Side-chain edits in a minibinder against a DUF177 domain-containing protein

A tryptophan on one of the target's helices marked the site, with acidic residues, a tyrosine and a stretch of strand nearby. The target was a DUF177 domain-containing protein from Bacillota, and the binder was an 80-residue minibinder. Nothing was measured in the laboratory, and every structure and effect came from computational prediction.

Target sequence: MMILDVKKLNGLKEYSGKAEFAFDPPEDLIDIPYVSFGGNAVAKISYDIFENGEVEISGEVKYRLKGLCSGCLKETETEVTGGIEARYTRNGDGEDYAYDGNIIDLKELFYDSIVWSMPRALSCGEDCKGVEY

Starting binder sequence: NSSSSSSRLSERQQRAFRRAARRIAKSRGAGNLSPKQMQRVARAVMALRDRVGHPVTEEEAIELIKDEVDEALAEIFAGQ

Structure prediction before any mutation:
């Protein structure tokens, strides 16, 4: 389960740390025709927990897209990195993410990072047709 | 000194536009978008985002994308 247990971490006095999560992103996050995820996504984060309940999270999610290159139509697979920078506040009084209680559900954050990093089209890179022969 | 723009949107710019879009949606009573609904919003503003050739603040992003986010939200909820 993709969570930060803020109460447990506070009780252990672990106010900063790192975590890694592997997950299967839902295919409906992709809106590129004939493209699918090429396996698990991996999020690697650092967190800082403050006495007022604010939690700052930074890191990245890496995921793979596979399908046809939009330029040359060859089958290709590429890795995309989405940024993770978020601030969680209790009771929704901040301008970013919110949580209630003692647990942050990271699912929304990781899915947002994929959505906002998703390219418009799949590309096999600079060696795609005619750039330089 | 920061680098000039690259062929891909920086992580900082991704965050600025994500936060701008979330704030606009929240102010319209649509703060709990599903992942697919959020994707439609992100897609709707992507062309504007890509046309901006320089870094912008979150406040500048709000002004740039406000109308596109409003149009996307109207389409999302009209299709229900």
């Amino acid at each position: 389960m993709m969570i930060l247990d803020v109460k447990k971490l506070n009780g252990l006095k672990e106010y900063s740390g790192k975590a890694e999560f592997a997950f299967d992103p839902p295919e409906d996050l992709i809106d590129i025709p004939y493209v699918s995820f090429g396996g698990n996504a991996v999020a690697k984060i650092s967190y800082d927990i403050f006495e007022n309940g604010e939690v700052e999270i930074s890191g990245e999610v890496k995921y793979r897209l596979k399908g046809l290159c939009s330029g040359c139509l060859k089958e290709t697979e590429t890795e995309v990195t989405g940024g993770i920078e978020a601030r969680y506040t209790r009771n929704g009084d901040g301008e970013d993410y919110a949580y209630d209680g003692n647990i942050i559900d990271l699912k929304e954050l990781f899915y947002d990072s994929i959505v906002w990093s998703m390219p418009r089209a799949l590309s096999c890179g600079e060696d795609c047709k005619g750039v330089e022969y | 000194n920061s680098s000039s723009s690259s062929s891909r949107l920086s992580e900082r710019q991704q965050r600025a536009f994500r936060r701008a879009a979330r704030r606009i949606a929240k102010s319209r009573g649509a703060g709990n978008l599903s992942p697919k609904q959020m994707q439609r919003v992100a897609r709707a503003v992507m062309a504007l985002r890509d046309r901006v050739g320089h870094p912008v603040t979150e406040e500048e992003a709000i002004e740039l994308i406000k109308d596109e986010v409003d149009e996307a939200l109207a389409e999302i909820f009209a299709g229900q």

In the starting model, the binder's first and second helices met around the tryptophan, target Trp116. The first also faced target Glu85, Asp96, Tyr97, Glu108 and Asp112, while the second reached target Leu29, Asp31, Val115 and Arg120. Each mutant was made from and compared with the template, meaning the best design up to that point.

Mutant 1. R8W, R23P and V45I, placed together in the template, were predicted to be very unfavorable to binding. No reliable complex emerged. Binder Val45 had packed against target Trp116, whereas Arg8, in a loop, and Arg23, in the first helix, had made no lasting contact. Proline lacks the amide hydrogen that a helix needs, making R23P a plausible cause, although the other edits could have contributed.

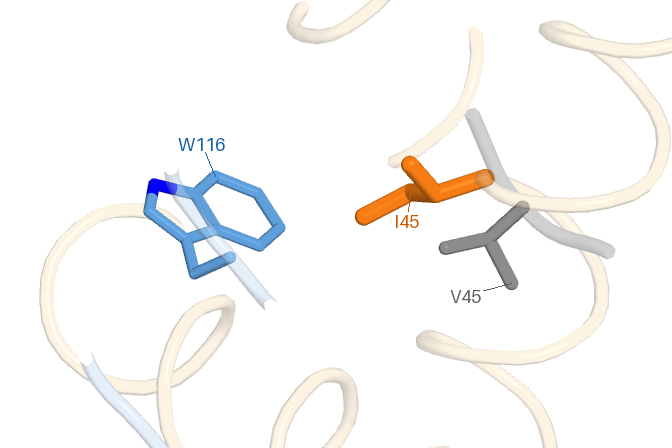
V45I beside target Trp116, with the old side chain in gray, the new one in orange and the target in blue. Each close-up shows one of several predicted models, with close polar atoms joined by dashes; the discussion ignores those that don't recur across predictions.

Mutant 2. Once the binder acquired Q39L, the complex was expected to be more stable. Gln39, in the binder's second helix, had hydrogen-bonded to the backbone of target Leu29 and packed against Asp31 and Val115. Leucine gave up the hydrogen bond, kept the packing and extended it to Leu29. Binder Met38 also gained contact with target Val115. A nonpolar side chain probably suited this leucine and valine patch better than an amide did. This mutant became the template.

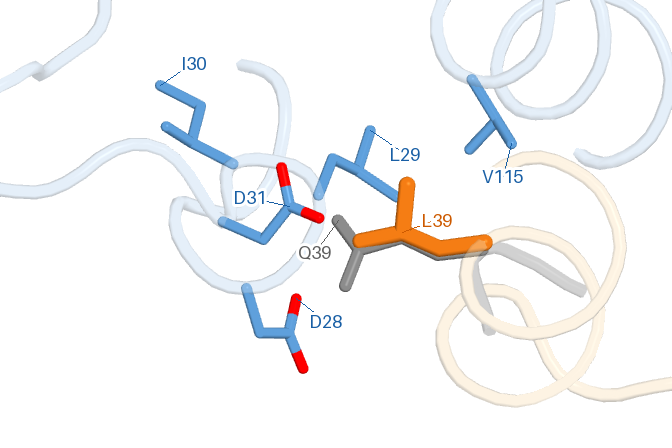
Q39L with target Asp28, Leu29, Ile30, Asp31 and Val115.

Mutant 3. Relative to the template, Q14N, K26N and V45K greatly weakened the predicted association, leaving no credible binding mode. Binder Gln14 had rested on target Trp116, Val45 had grazed it, and Lys26 had hydrogen-bonded to the backbone of target Gly92. The shorter asparagines may have fallen short of these partners, and Lys45 would have brought a charge to a nonpolar spot. Their effects could not be separated.

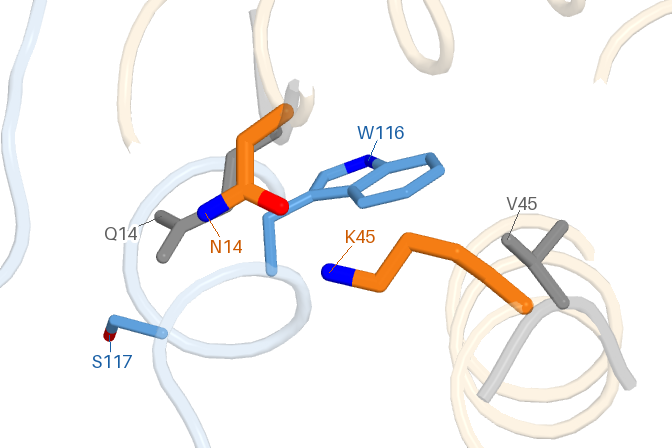
Q14N and V45K near target Trp116 and Ser117.

Mutant 4. The combination of R18Q, M46L and V69I appeared to favor binding in the model. In the binder's first helix, Gln18 retained the arginine's hydrogen bond to target Tyr97 and its packing on Asp112 and Trp116. It lost the salt bridge to Asp96, the bond to the Glu85 backbone and the packing on Tyr97. Binder Leu46 lay against target Arg120 as methionine had, and position 69, in the third helix, stayed clear of the target. Elsewhere, binder Ser7 gained a backbone hydrogen bond with target Arg120, Arg19 a salt bridge with target Glu95, and Lys26 a bond to the target Gly94 backbone. These gains may have outweighed the losses, but no single edit could be credited. All three were carried forward.

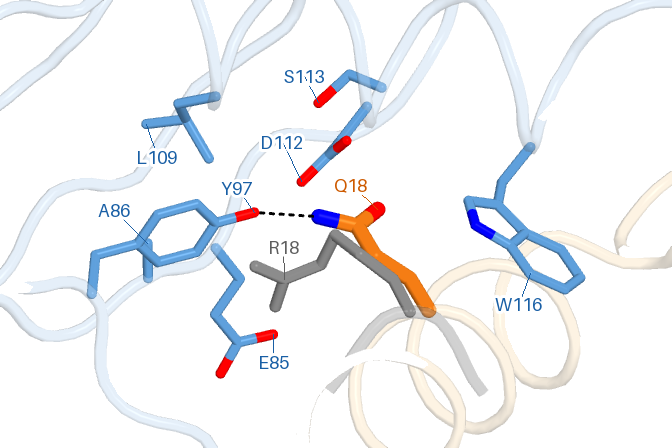
R18Q among target Glu85, Tyr97, Asp112 and Trp116.

Mutant 5. With P35E in the binder, the complex was predicted to be far less stable and could not be modelled with confidence. Pro35, in the binder's second helix, had packed against target Leu29. Glutamate replaced a compact nonpolar ring with a negative charge near target Asp28, so both poorer packing and repulsion may have been involved.

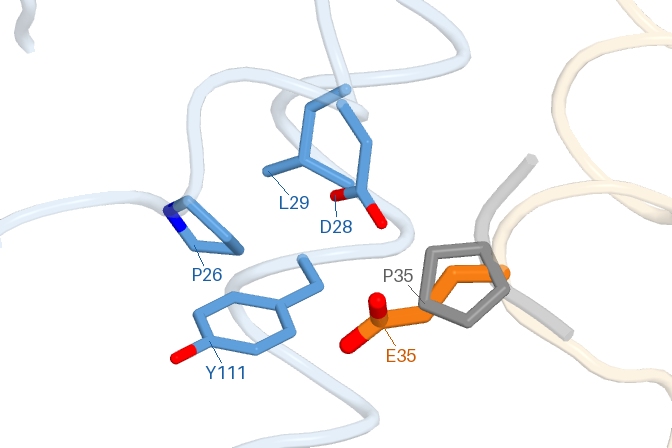
P35E near target Pro26, Asp28, Leu29 and Tyr111.

Mutant 6. Against the template, S7T and R22G sharply weakened the computed association, and no dependable pose was found. Binder Ser7 had bonded to target Arg120 through its backbone, which threonine could in principle also do. Arg22, in the first helix, had packed on target Tyr97 and formed salt bridges with Glu108 and Asp112. Glycine offered neither interaction and tends to loosen helices, so R22G seemed the likelier cause.

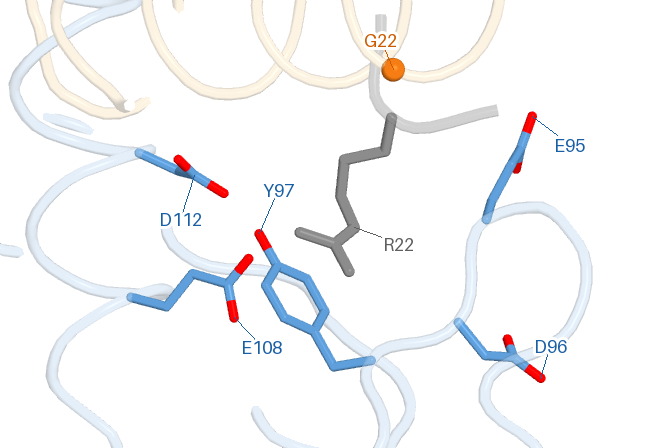
R22G with target Asp96, Tyr97, Glu108 and Asp112.

Mutant 7. Q18G, R22S and P35T together were predicted to be highly unfavorable to binding. The binder shifted on the target. Its Gly18 no longer bonded to target Tyr97 and only brushed Trp116. Ser22 hydrogen-bonded to and packed on target Trp116, without the arginine's salt bridges, and Thr35 met target Asp28 instead of Leu29. Backbone-directed hydrogen bonds from binder Ser7 and Arg8 also disappeared. New packing along the target strand evidently did not compensate.

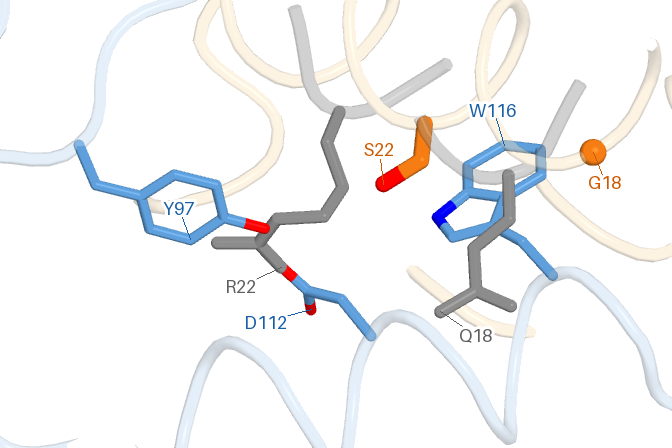
R22S and Q18G with target Tyr97, Asp112 and Trp116.

Mutant 8. A binder carrying R22Y, K26R and D50G was expected to form a much less stable complex, and its placement was uncertain. Tyrosine could not reproduce the salt bridges of binder Arg22. Lys26 had hydrogen-bonded to the backbone of target Gly92, Gly94 and Asp96, an arrangement that the broader arginine group might not fit. Binder Asp50 had made only marginal contact with target Arg120. The edits' individual shares remained unknown.

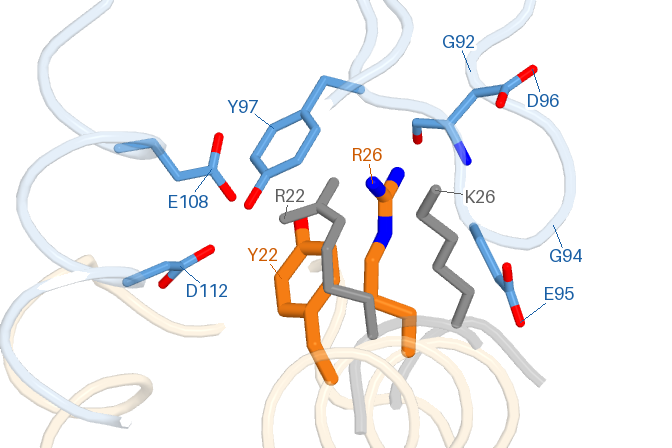
R22Y and K26R with target Gly92, Gly94, Asp96, Tyr97, Glu108 and Asp112.

Mutant 9. Compared with the template, R22F alone greatly weakened the predicted association, again with no trustworthy pose. Phenylalanine could in principle have packed on target Tyr97, but it had no charge to offer Glu108 and Asp112. This isolated edit suggested that bulk could not stand in for arginine, consistent with the mutants bearing glycine, serine or tyrosine there.

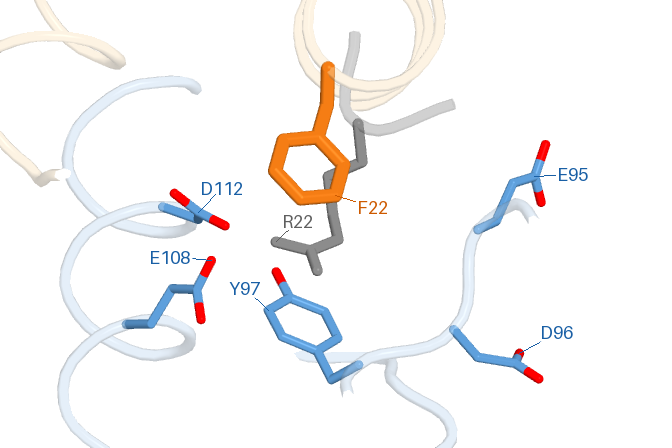
R22F facing target Tyr97, Glu108 and Asp112.

Mutant 10. R15F and F77R, placed in the template, were computed to favor binding. Arg15, in the binder's first helix, had packed on and formed a salt bridge with target Glu85. Phenylalanine lay along target Gly83, Ile84 and Glu85, where the absence of a side chain on the glycine probably left room for a flat ring. Binder Arg19 now supplied a salt bridge to target Glu85, and Arg43 gained a bond to the target Arg120 backbone, although some second-helix packing was lost. Position 77, in the third helix, made no steady contact before or after, but an indirect contribution was not excluded. Both edits entered the template.

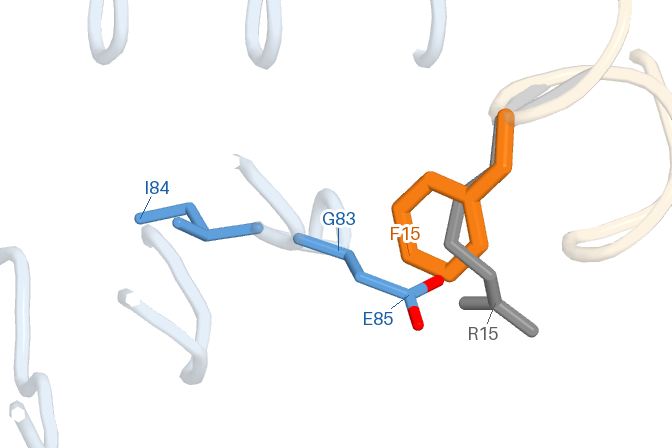
R15F against target Gly83, Ile84 and Glu85.

Mutant 11. When the binder took on F15K, R22A and R23L, the predicted complex was far less stable, with no well-defined arrangement. The edits removed the ring from the target strand, the charge facing target Glu108 and Asp112, and the arginine lying against target Glu95. Losing binder Arg22 could have been enough, given mutant 9.

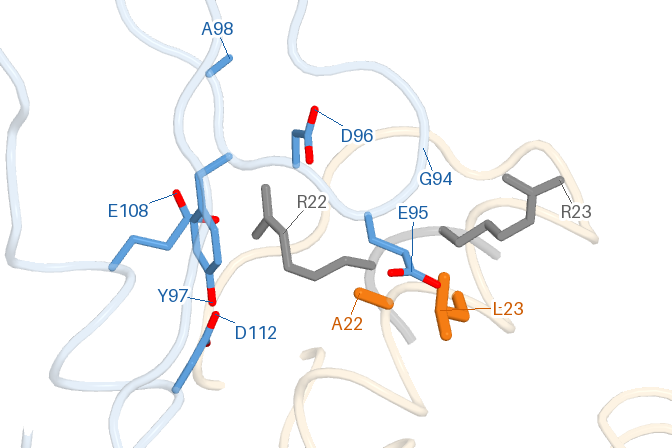
R22A and R23L near target Glu95, Asp96, Tyr97, Glu108 and Asp112.

Mutant 12. Relative to the template, F17V markedly weakened the modelled association. Valine, in the binder's first helix, still touched target Trp116, as phenylalanine had. However, binder Gln14 lost its packing on target Ser117, Gln18 on target Asp112, and Ala42 on target Val115. The large ring may have both covered the tryptophan and held neighboring side chains in place, which a small branched residue would do less well.

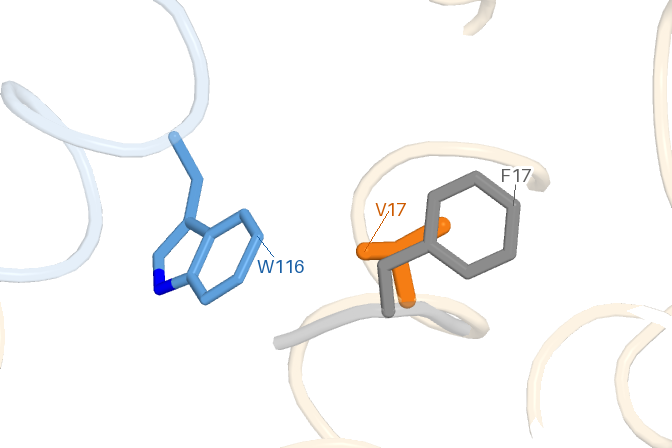
F17V beside target Trp116.

Mutant 13. The pair Q14R and F15R was predicted to be very unfavorable to binding. Binder Arg14 only skimmed target Trp116 and Ser117, against which glutamine had packed. Arg15 reached target Gly83 and Glu85 but not Ile84. The binder's N-terminal loop also let go, with Ser7 losing its bond to target Arg120 and Arg8 its contacts with target Thr81 and Pro119. Some packing gained elsewhere apparently did not offset this.

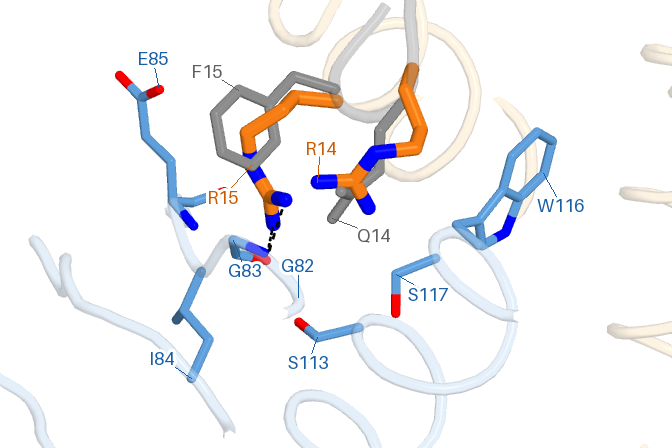
Q14R and F15R with target Gly83, Ile84, Glu85, Trp116 and Ser117.

Mutant 14. With S3N in the binder, the complex was expected to be about as stable as before. Neither small polar residue made a lasting target contact from this position near the N terminus. The template was kept.

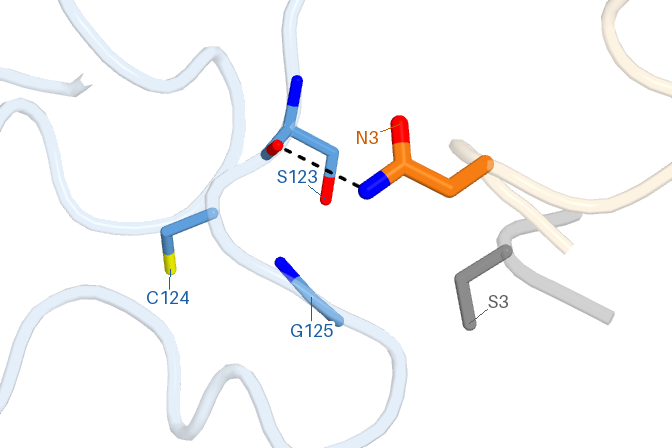
S3N with target Ser123, Cys124 and Gly125.

Mutant 15. Compared with the template, Q14R alone weakened the predicted association. Arginine still packed on target Trp116 and Ser117, but binder Ser7 and Arg8 lost the same contacts as in mutant 13. The longer, charged side chain may have displaced that loop. The penalty was smaller than with F15R added, which supported a contribution from binder Phe15.

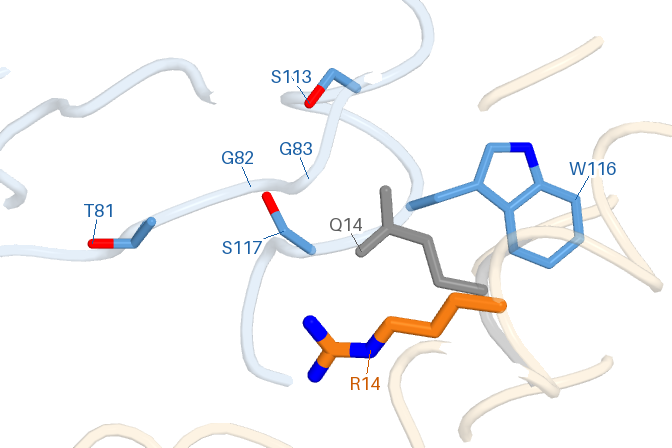
Q14R near target Thr81, Gly83, Trp116 and Ser117.

Mutant 16. Q18E, N32H and M38Q, introduced together, were computed to be highly unfavorable to binding and yielded no convincing complex. Binder Gln18 and Met38 had both packed on target Asp112 and Trp116, and Asn32, in a loop, on target Glu108. Glu18 would have set a negative charge beside the aspartate, and Gln38 a more polar group against the tryptophan. Either was a plausible cause, but no edit was tested alone.

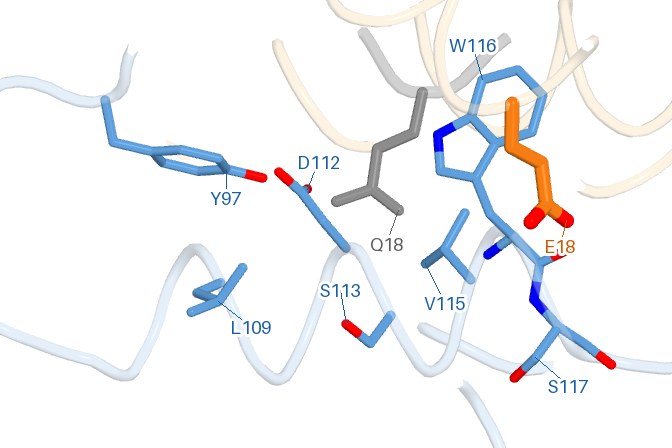
Q18E among target Tyr97, Asp112 and Trp116.

Mutant 17. Given R8A and F17Q, the binder was predicted to form a far less stable complex, and no pose could be trusted. Binder Arg8 had hydrogen-bonded to the backbone of target Thr81 and Ser117 and packed on Pro119, a reach that alanine lacks. Glutamine removed the ring of binder Phe17 from target Trp116, echoing mutant 12, although either edit could have mattered.

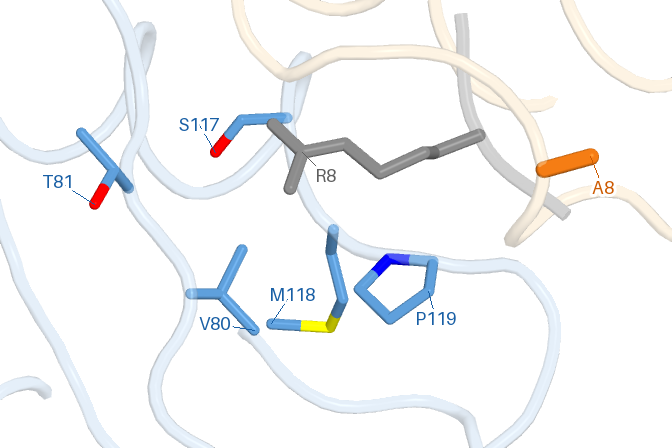
R8A with target Thr81, Ser117 and Pro119.

The best design overall was mutant 10, which carried R15F, R18Q, Q39L, M46L, V69I and F77R. Its interface was modelled with confidence, and its predicted binding was far better than that of the starting design.

Final binder sequence: NSSSSSSRLSERQQFAFQRAARRIAKSRGAGNLSPKQMLRVARAVLALRDRVGHPVTEEEAIELIKDEIDEALAEIRAGQ

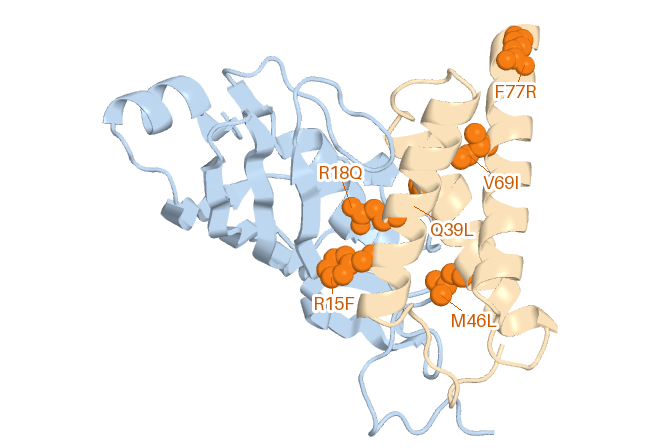
The final complex, with the target in pale blue, the binder in pale orange and side chains differing from the start as orange spheres.

The predictions favored a binder that enclosed target Trp116 with largely nonpolar side chains, including Leu9, Phe17, Met38, Val41, Ala42 and Val45, alongside neutral glutamines at 14 and 18. They favored leucine at binder position 39 against target Leu29 and Val115, proline at 35 and, less directly, phenylalanine at 15 over the target strand. Around this center, the preferred design used Arg22 against target Glu108 and Asp112, Arg19 against Glu85 and Arg43 against Asp31. Binder Lys26, Ser7 and Arg8 bonded to the target backbone, while Leu46 and Asp50 met target Arg120. The clearest things to avoid, each tested alone, were an uncharged ring in place of binder Arg22, valine at 17, glutamate at 35 and arginine at 14. Combined edits also argued, less firmly, against new charges beside the tryptophan and against proline or glycine within the binding helices.